# Reading an interface: a minibinder against an ATP synthase domain

The target is a Bacteroidota protein containing the N-terminal domain of the ATP synthase F1 delta/epsilon subunit. All structures and binding outcomes here are computed predictions, and none has been measured.

Target sequence: MTVEIVTPEATLLSGEASQVLVPGSKSPFAMRENHQAIVSSLTPGVVKITRPNGEEVRVRISGNSVVEQHANRVVIVAQEAEMAE

Starting design: GSKVSPKFIKWLEKAIKLLERLSPEDAKDLIILLITSMRRALTGEEDLRKKVDILDEEFKEFFRKAKSEEELKKAFKKFKKEFKELLEIIKKLQ

Folding the sequences together gives this model.
């Protein structure tokens, strides 16, 4: 599965992921390989990306944001995003 | 600046196509994101940014007045059409 996090200016992050946990508008949810296709709005918060090797990457998003998963591709479109610890 | 990534433009195209498939609540958030993103992509294009600001005002007025699901669907078709036109302009500026 691939993940991309994009803003109006650039792609902040692009790479392989085994899991992507997002702050969904109703509740947090996780996306994994072969997850059903979804489009959902996100609240401001932290996206947690688990790489295939088990490493975790955290990205703080703010403003209005949306995620789409389709065909083992996760794309997060955020007004603002920055790497987090 | 006025320059946005090719992947962001591709996502905007896809997001515009998805407006009619989202719940009213999710579509509202996507419209706000589209307005904000297109306005940023048009930095330095004063007349076009004014057109986006007018669209933003129409959107806010629509959500204040809408009384039925059918009215919501009709308005989303109008916004989709206007967003498609703006996106084509943004693509030419890149």
């Amino acid at each position: 599965m691939t993940v991309e996090i994009v803003t109006p200016e650039a792609t902040l992050l692009s790479g392989e992921a085994s899991q992507v946990l997002v702050p969904g508008s109703k509740s947090p949810f996780a996306m994994r390989e072969n997850h059903q296709a979804i489009v959902s709005s996100l609240t401001p918060g932290v996206v947690k990306i688990t790489r295939p090797n088990g490493e975790e990457v955290r990205v703080r998003i703010s403003g209005n944001s949306v995620v789409e998963q389709h065909a083992n591709r996760v794309v997060i479109v955020a007004q603002e995003a920055e790497m987090a610890e | 600046g006025s320059k946005v990534s090719p992947k962001f433009i591709k996502w905007l195209e896809k997001a515009i196509k998805l407006l009619e498939r989202l719940s009213p609540e999710d579509a509202k958030d996507l419209i706000i994101l589209l307005i904000t993103s297109m306005r940023r992509a048009l930095t330095g294009e004063e007349d076009l940014r004014k057109k986006v600001d007018i669209l933003d005002e129409e959107f806010k007025e629509f959500f204040r007045k809408a009384k039925s699901e059918e009215e919501l669907k009709k308005a989303f078709k109008k916004f989709k059409k206007e967003f498609k036109e703006l996106l084509e302009i943004i693509k030419k500026l890149q």

The 94-residue binder lays its first two helices against a surface made largely of strands. On helix 1, Phe8 rests on target Pro8, Trp11 on target Val77, and Lys14 forms a salt bridge with target Glu68. Leu22, in the connecting loop, meets target Val39.

On helix 2, Asp26 and Asp29 hydrogen-bond to target Ser41, while Leu30, Ile32 and Leu33 together cover target Asn64, Val66, Val77 and Gln79. Binder Arg40 reaches target Glu9 and Gln79.

Each variant is compared with the baseline, the best design so far. Mutations always refer to the binder.

## 1. Leu22→Met

Loop residue Leu22 lies against target Val39. The methionine variant is predicted to associate as readily as the baseline, which stays. Met22 keeps that contact, though binder Asp26 loses its hydrogen bond to target Ser41. One flexible hydrophobic side chain apparently substitutes for another.

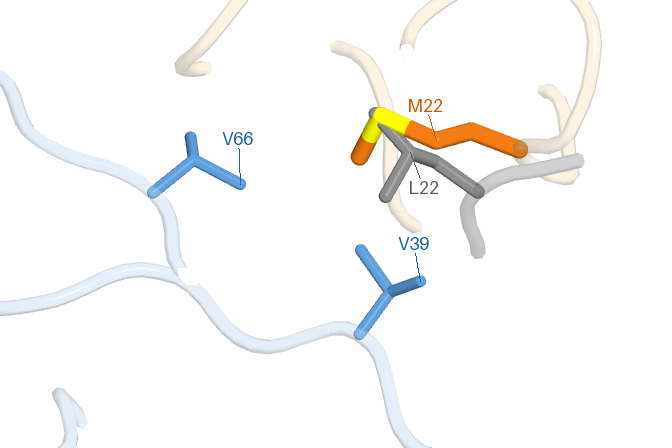
Leu22→Met near target Val39 and Val66, with the old binder overlaid on the new pose, the old side chain gray, the new one orange and target residues blue. Only one of the repeated predictions is pictured each time, with dashes for its possible hydrogen bonds; the text goes by what most predictions agree on, which may be fewer bonds.

## 2. Arg40→Val

On helix 2, Arg40 forms a salt bridge with target Glu9 and a hydrogen bond to the backbone of target Gln79. Predicted affinity falls with valine, and the mutation is dropped. The variant has no reliable modelled pose, so its contacts cannot be read. Valine presumably lacks the reach and charge that help orient the starting design.

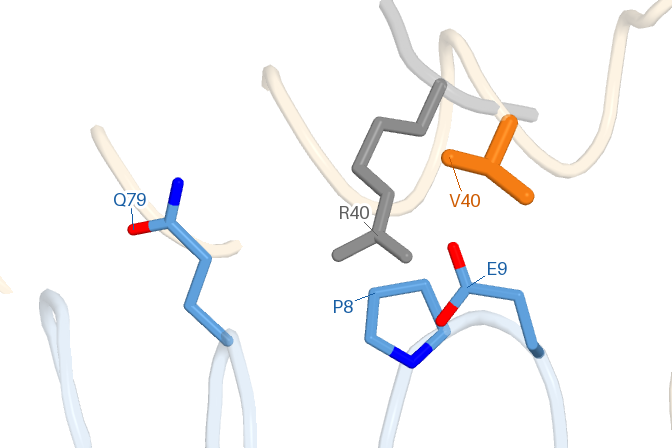
Arg40→Val with target Pro8, Glu9 and Gln79.

## 3. Asp29→Asn

Asp29, on helix 2, touches and hydrogen-bonds to target Ser41. With asparagine, modelled binding is unaffected and the baseline stands. Asn29 only grazes target Ser41 and Asn64, suggesting that the charge and hydrogen bond are dispensable here.

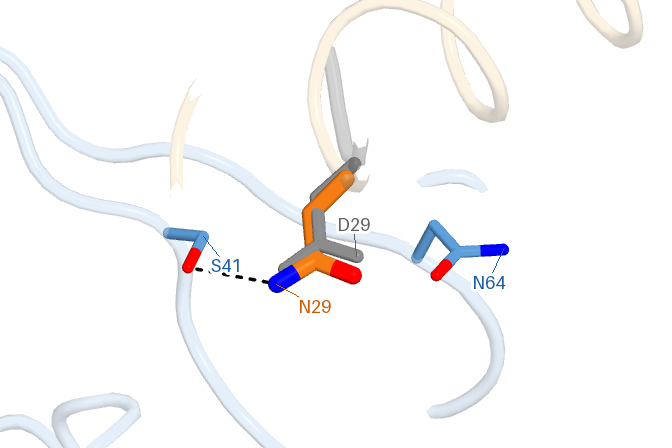
Asp29→Asn beside target Ser41 and Asn64.

## 4. Val4→Tyr

Val4, in the N-terminal loop, has no lasting contact with the target. Tyrosine leaves predicted binding unchanged and is not kept. The larger ring finds no steady partner either.

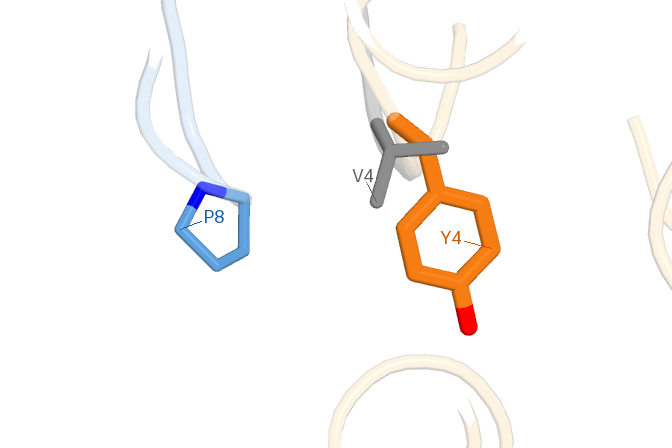
Val4→Tyr with target Pro8.

## 5. Ile32→Gln

Ile32, on helix 2, rests against target Asn64. Judged against the baseline, glutamine brings no predicted change, so isoleucine stays. Gln32 hardly reaches Asn64, while binder Leu18 and Leu22 gain contact with target Val66, and binder Arg21 with target Val39. These gains may offset the loss.

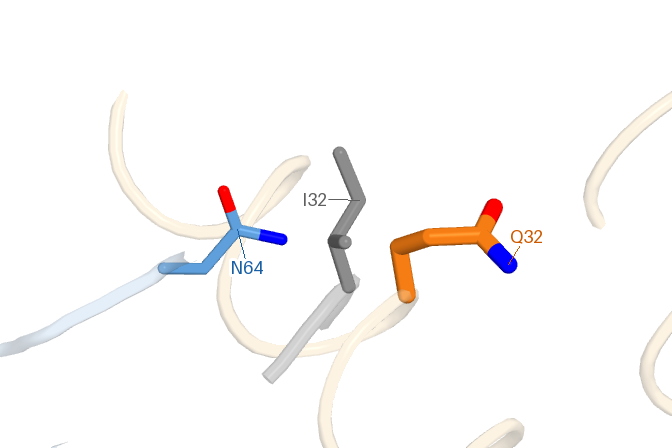
Ile32→Gln beside target Asn64.

## 6. Lys7→Asn

Lys7, on helix 1, only brushes target Thr11. The asparagine variant is predicted to associate far more readily and becomes the baseline.

Asn7 hydrogen-bonds to the target backbone at Thr7, Pro8, Glu9 and Thr11, also bonds to the Thr11 side chain, and sits against Ala10. Elsewhere, binder Trp11 gains a hydrogen bond to the backbone of target Ala78, while binder Lys14 and Arg21 meet target Val77 and Val39, respectively. A short amide can both donate and accept hydrogen bonds, which probably suits the exposed backbone where this target strand turns.

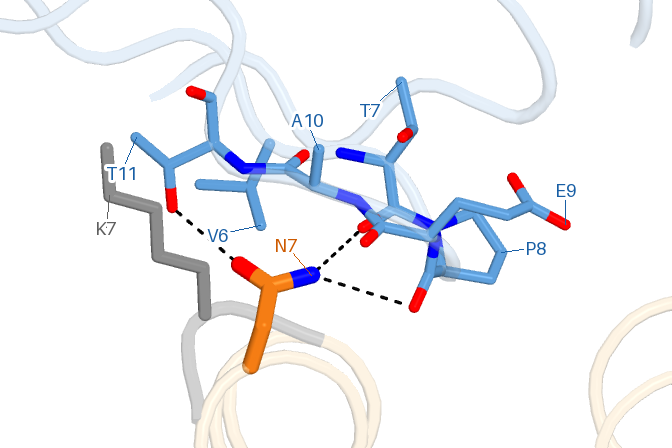
Lys7→Asn beside target Val6 through Thr11, with the old binder overlaid on the new pose.

## 7. Asn7→Ile

Isoleucine now replaces the amide bonded to that turn. Predicted affinity drops, so Asn7 stays. Ile7 lies against target Glu9 and Ala10 without the hydrogen bonds, and binder Lys14 loses contact with target Val75 and Val77. Similar bulk seems a poor substitute for polar pairing.

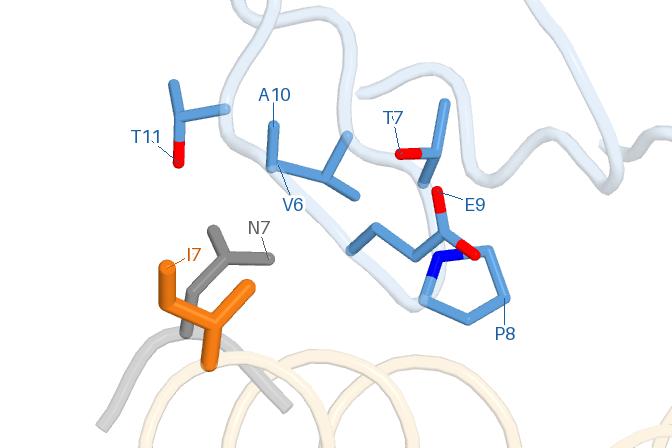
Asn7→Ile beside target Val6 through Thr11.

## 8. Lys10→Gly

On helix 1, Lys10 forms a salt bridge with target Glu4, touches target Val6 and hydrogen-bonds to target Thr11. Glycine leaves modelled binding about the same and is not adopted. Gly10 makes no steady contact, so the lysine's interactions probably add little overall, as is common for solvent-exposed polar pairs.

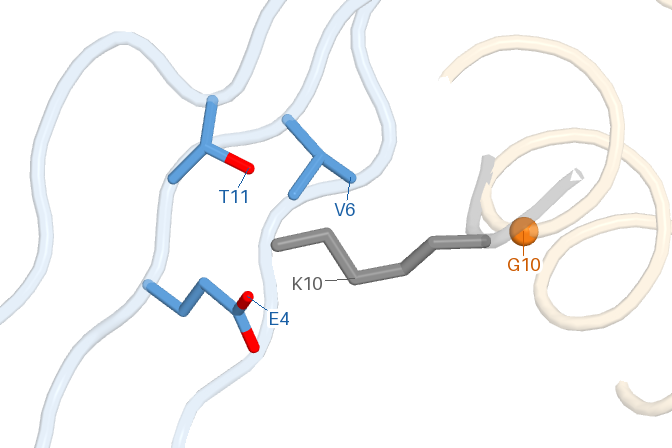
Lys10→Gly with target Glu4, Val6 and Thr11.

## 9. Leu22→Met with Asn7 in place

Leu22 now touches both Val39 and Val66 of the target. Predicted binding with methionine is again unchanged, and the baseline holds. Met22 keeps both contacts, while helix 1 gains some packing and loses some. The two long side chains appear interchangeable.

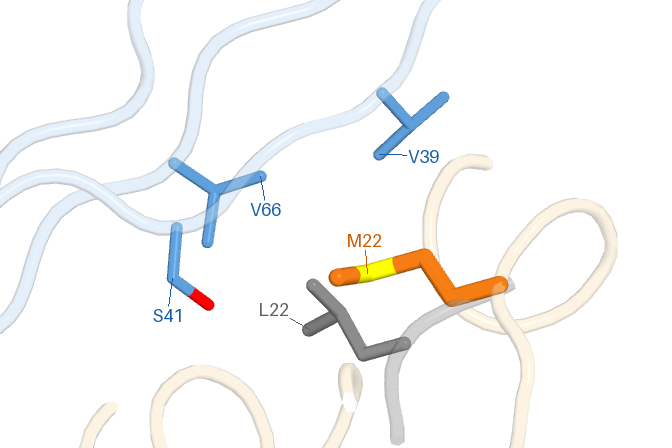
Leu22→Met with target Val39, Ser41 and Val66.

## 10. Trp11→Phe

Trp11, on helix 1, covers target Val6, Thr7, Pro8 and Val77 and hydrogen-bonds to the backbone of target Ala78. Phenylalanine confers improved predicted binding and enters the baseline.

Phe11 covers the same residues without the hydrogen bond. Binder Ser37 gains contact with target Pro8, while binder Lys14 leaves target Val77. The smaller ring may fit this largely nonpolar patch more comfortably and let helix 2 approach.

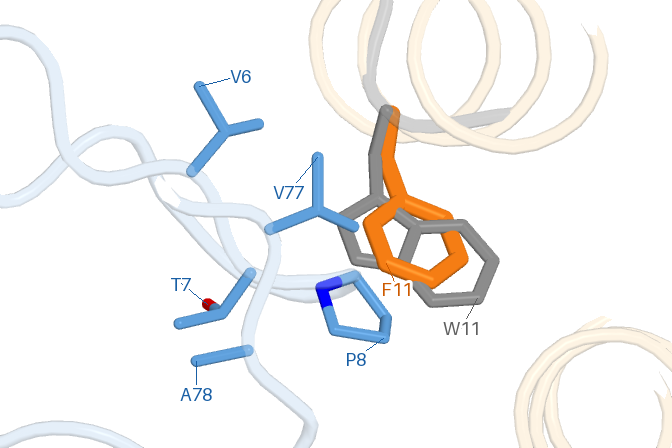
Trp11→Phe among target Val6, Thr7, Pro8, Val77 and Ala78.

## 11. Asp26→Pro

Asp26, early in helix 2, touches and hydrogen-bonds to target Ser41. The proline variant is expected to associate as readily as the baseline and is set aside. Pro26 rests on target Val39 and Ser40, and binder Asp29 picks up a hydrogen bond to Ser41. That may compensate, and proline is often tolerated near the start of a helix.

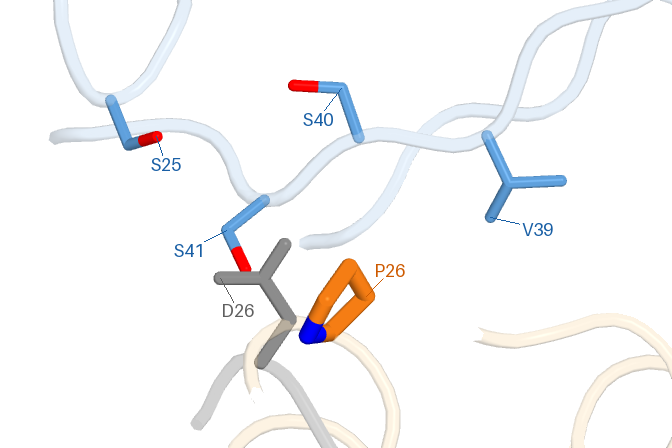
Asp26→Pro with target Ser25, Val39, Ser40 and Ser41.

## 12. Asn7→Ile and Lys10→Asp

Asn7 bonds to the target's turn, and Lys10 to target Glu4 and Thr11. Predicted affinity declines when both are replaced, and neither mutation is kept. Ile7 again lacks the hydrogen bonds, while Asp10 puts a negative charge near Glu4. Repulsion is plausible, but Ile7 alone was unfavorable in variant 7, so the aspartate's share is unknown.

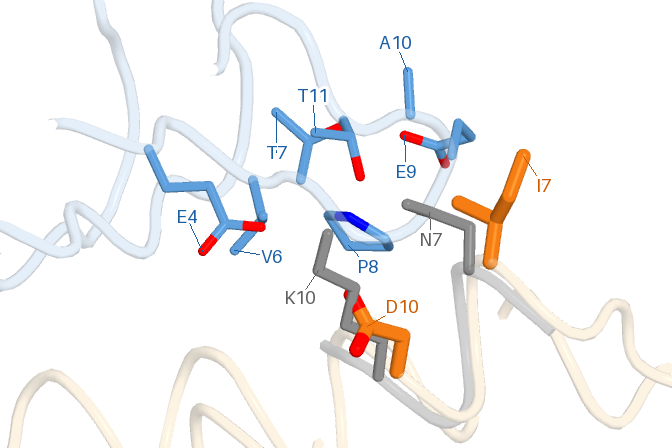
Asn7→Ile and Lys10→Asp with target Glu4 and Val6 through Thr11.

## 13. Gly1→Asn and Asp26→Pro

Gly1, at the N-terminus, has no steady target contact, and Asp26 bonds to target Ser41. Together the mutations leave modelled binding unaffected, so the baseline remains. Asn1 finds no partner, Pro26 only skims target Ser41 and Val66, and binder Arg21 gains a hydrogen bond to target His70. The Asp26 hydrogen bond again looks replaceable.

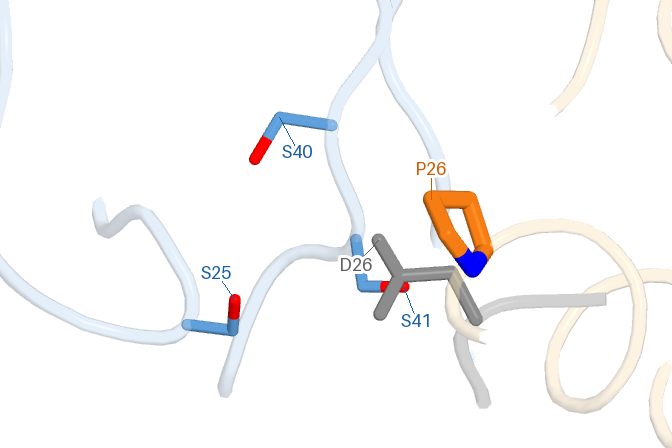
Asp26→Pro with target Ser25, Ser40 and Ser41.

## 14. Lys10→Tyr

Lys10 pairs with target Glu4 and hydrogen-bonds to target Thr11. With tyrosine, predicted binding is unchanged, and lysine stays. Tyr10 hydrogen-bonds to Glu4 and lies over it and target Val6, but binder Lys14 loses its own contacts with both. This looks like an even trade.

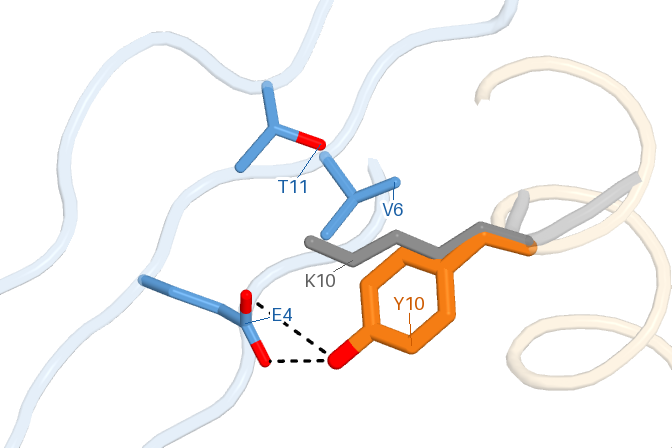
Lys10→Tyr with target Glu4, Val6 and Thr11.

## 15. Leu22→Ala

Leu22 at this point touches target Val39, Ser40 and Val66. Against the baseline, alanine improves predicted binding and is carried forward.

Ala22 scarcely reaches Val39. However, binder Asp26 gains contact with target Ser40 and a hydrogen bond to the Ser41 backbone, and binder Leu18 meets target Val77, although some other packing is lost. A small residue may let its neighbors settle closer, which neither leucine nor methionine would allow.

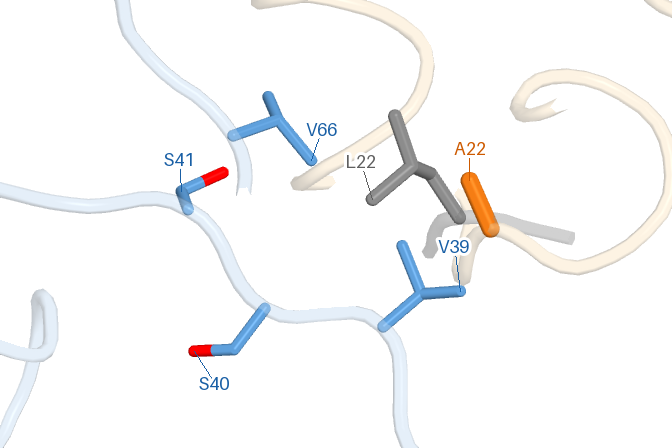
Leu22→Ala with target Val39, Ser40, Ser41 and Val66.

## 16. Lys10→Tyr and Leu18→Ile

Both positions lie on helix 1, where Lys10 bonds to target Glu4 and Thr11, and Leu18 touches target Glu68 and Val77. This variant is predicted to associate more readily, and both mutations join the baseline.

Tyr10 again hydrogen-bonds to Glu4 and covers it and target Val6. Ile18 keeps leucine's contacts and adds target Val39, perhaps because its branching suits this valine-rich surface. Tyr10 alone was neutral on an earlier baseline, but Ile18 is not tested alone, so the gain belongs to the pair.

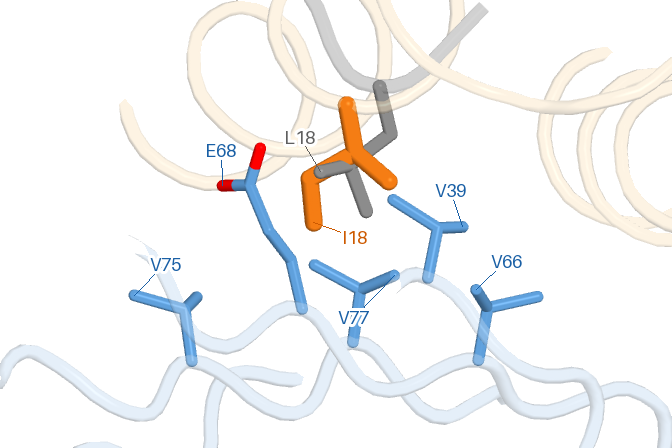
Leu18→Ile among target Val39, Val66, Glu68, Val75 and Val77.

## 17. Glu20→Ala and Ile31→Val

Neither Glu20, on helix 1, nor Ile31, on helix 2, steadily touches the target. Predicted affinity stays level, and the pair is not retained. Both replacements remain outside the interface, although binder Asp29 gains contacts with target Ser41 and Asn64.

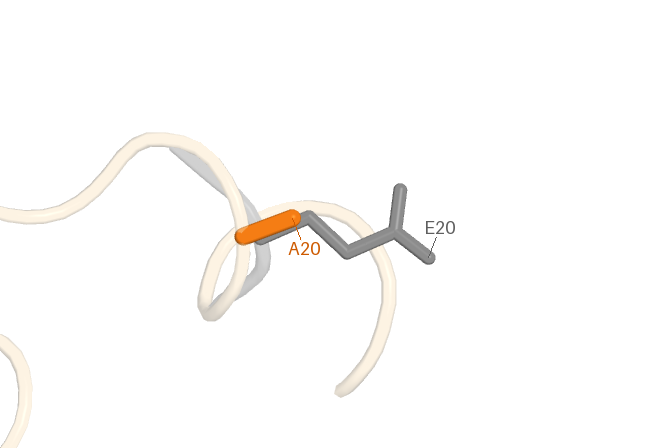
Glu20→Ala, with no target residue near enough to draw.

## 18. Phe11→Lys

Phe11 covers target Val6, Thr7 and Pro8. Lysine gives far poorer modelled binding, so phenylalanine stays.

Lys11 touches target Val6 and Val77 but leaves Thr7 and Pro8. Binder Asn7 loses its hydrogen bond to the Pro8 backbone, binder Lys14 its salt bridge with target Glu4, and binder Ile18 its contact with Val77. A charged, flexible chain probably suits this nonpolar patch poorly and unsettles the neighboring contacts.

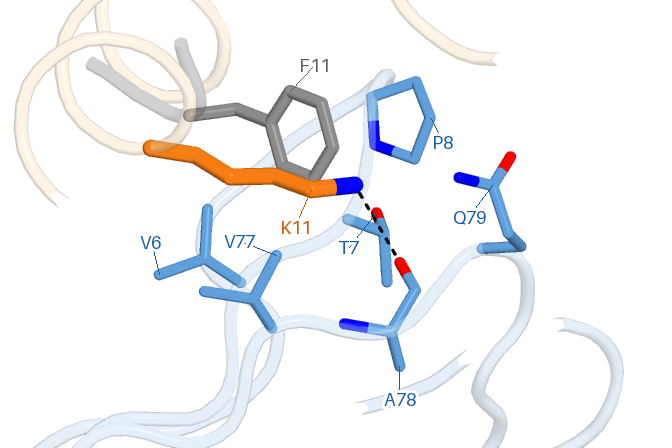
Phe11→Lys among target Val6, Thr7, Pro8, Val77, Ala78 and Gln79.

## 19. Ser68→Thr

Binder Ser68 sits in a loop with no steady target contact. Threonine leaves predicted binding unchanged and is not kept. It makes no lasting contact either.

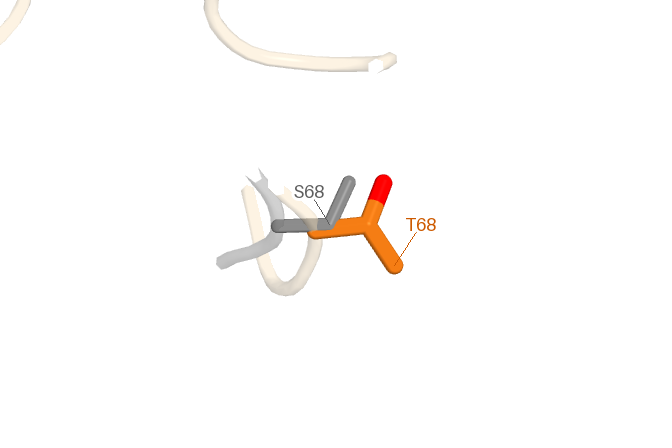
Ser68→Thr, with no target residue close enough to show.

## What the target wants from a binder

The best design is variant 16, carrying Lys7→Asn, Lys10→Tyr, Trp11→Phe, Leu18→Ile and Leu22→Ala. It has a confidently modelled interface and is predicted to bind far better than the start.

Final design: GSKVSPNFIYFLEKAIKILERASPEDAKDLIILLITSMRRALTGEEDLRKKVDILDEEFKEFFRKAKSEEELKKAFKKFKKEFKELLEIIKKLQ

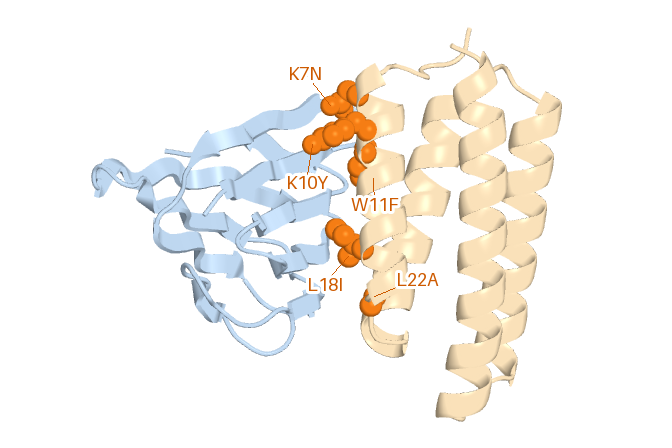
The final complex, with the target pale blue, the binder pale orange and side chains that differ from the start as orange spheres.

The predictions favor two features of helix 1 most clearly: asparagine at position 7, bonding to the target backbone around Thr7 to Thr11, and an aromatic ring at position 11, preferably phenylalanine, over target Val6, Thr7 and Pro8. They also favor a small residue at loop position 22, and Tyr10 together with Ile18, which span target Glu4, Val6, Val39, Glu68 and Val77.

In the final model, binder Lys14 and Arg21 pair with target Glu4 and Glu68, respectively, and binder Phe8, Leu30 and Leu33 supply hydrophobic packing, though none is tested by mutation. Binder Asp26 and Asp29 bond to target Ser41, but each tolerated a replacement, as did Ile32.

The predictions disfavor isoleucine at position 7, lysine at position 11 and, in the starting design, valine in place of Arg40, even though that arginine is not among the final contacts. An acidic residue facing target Glu4 is suspect but unproven, and the mutations tried outside the interface bring no predicted gain.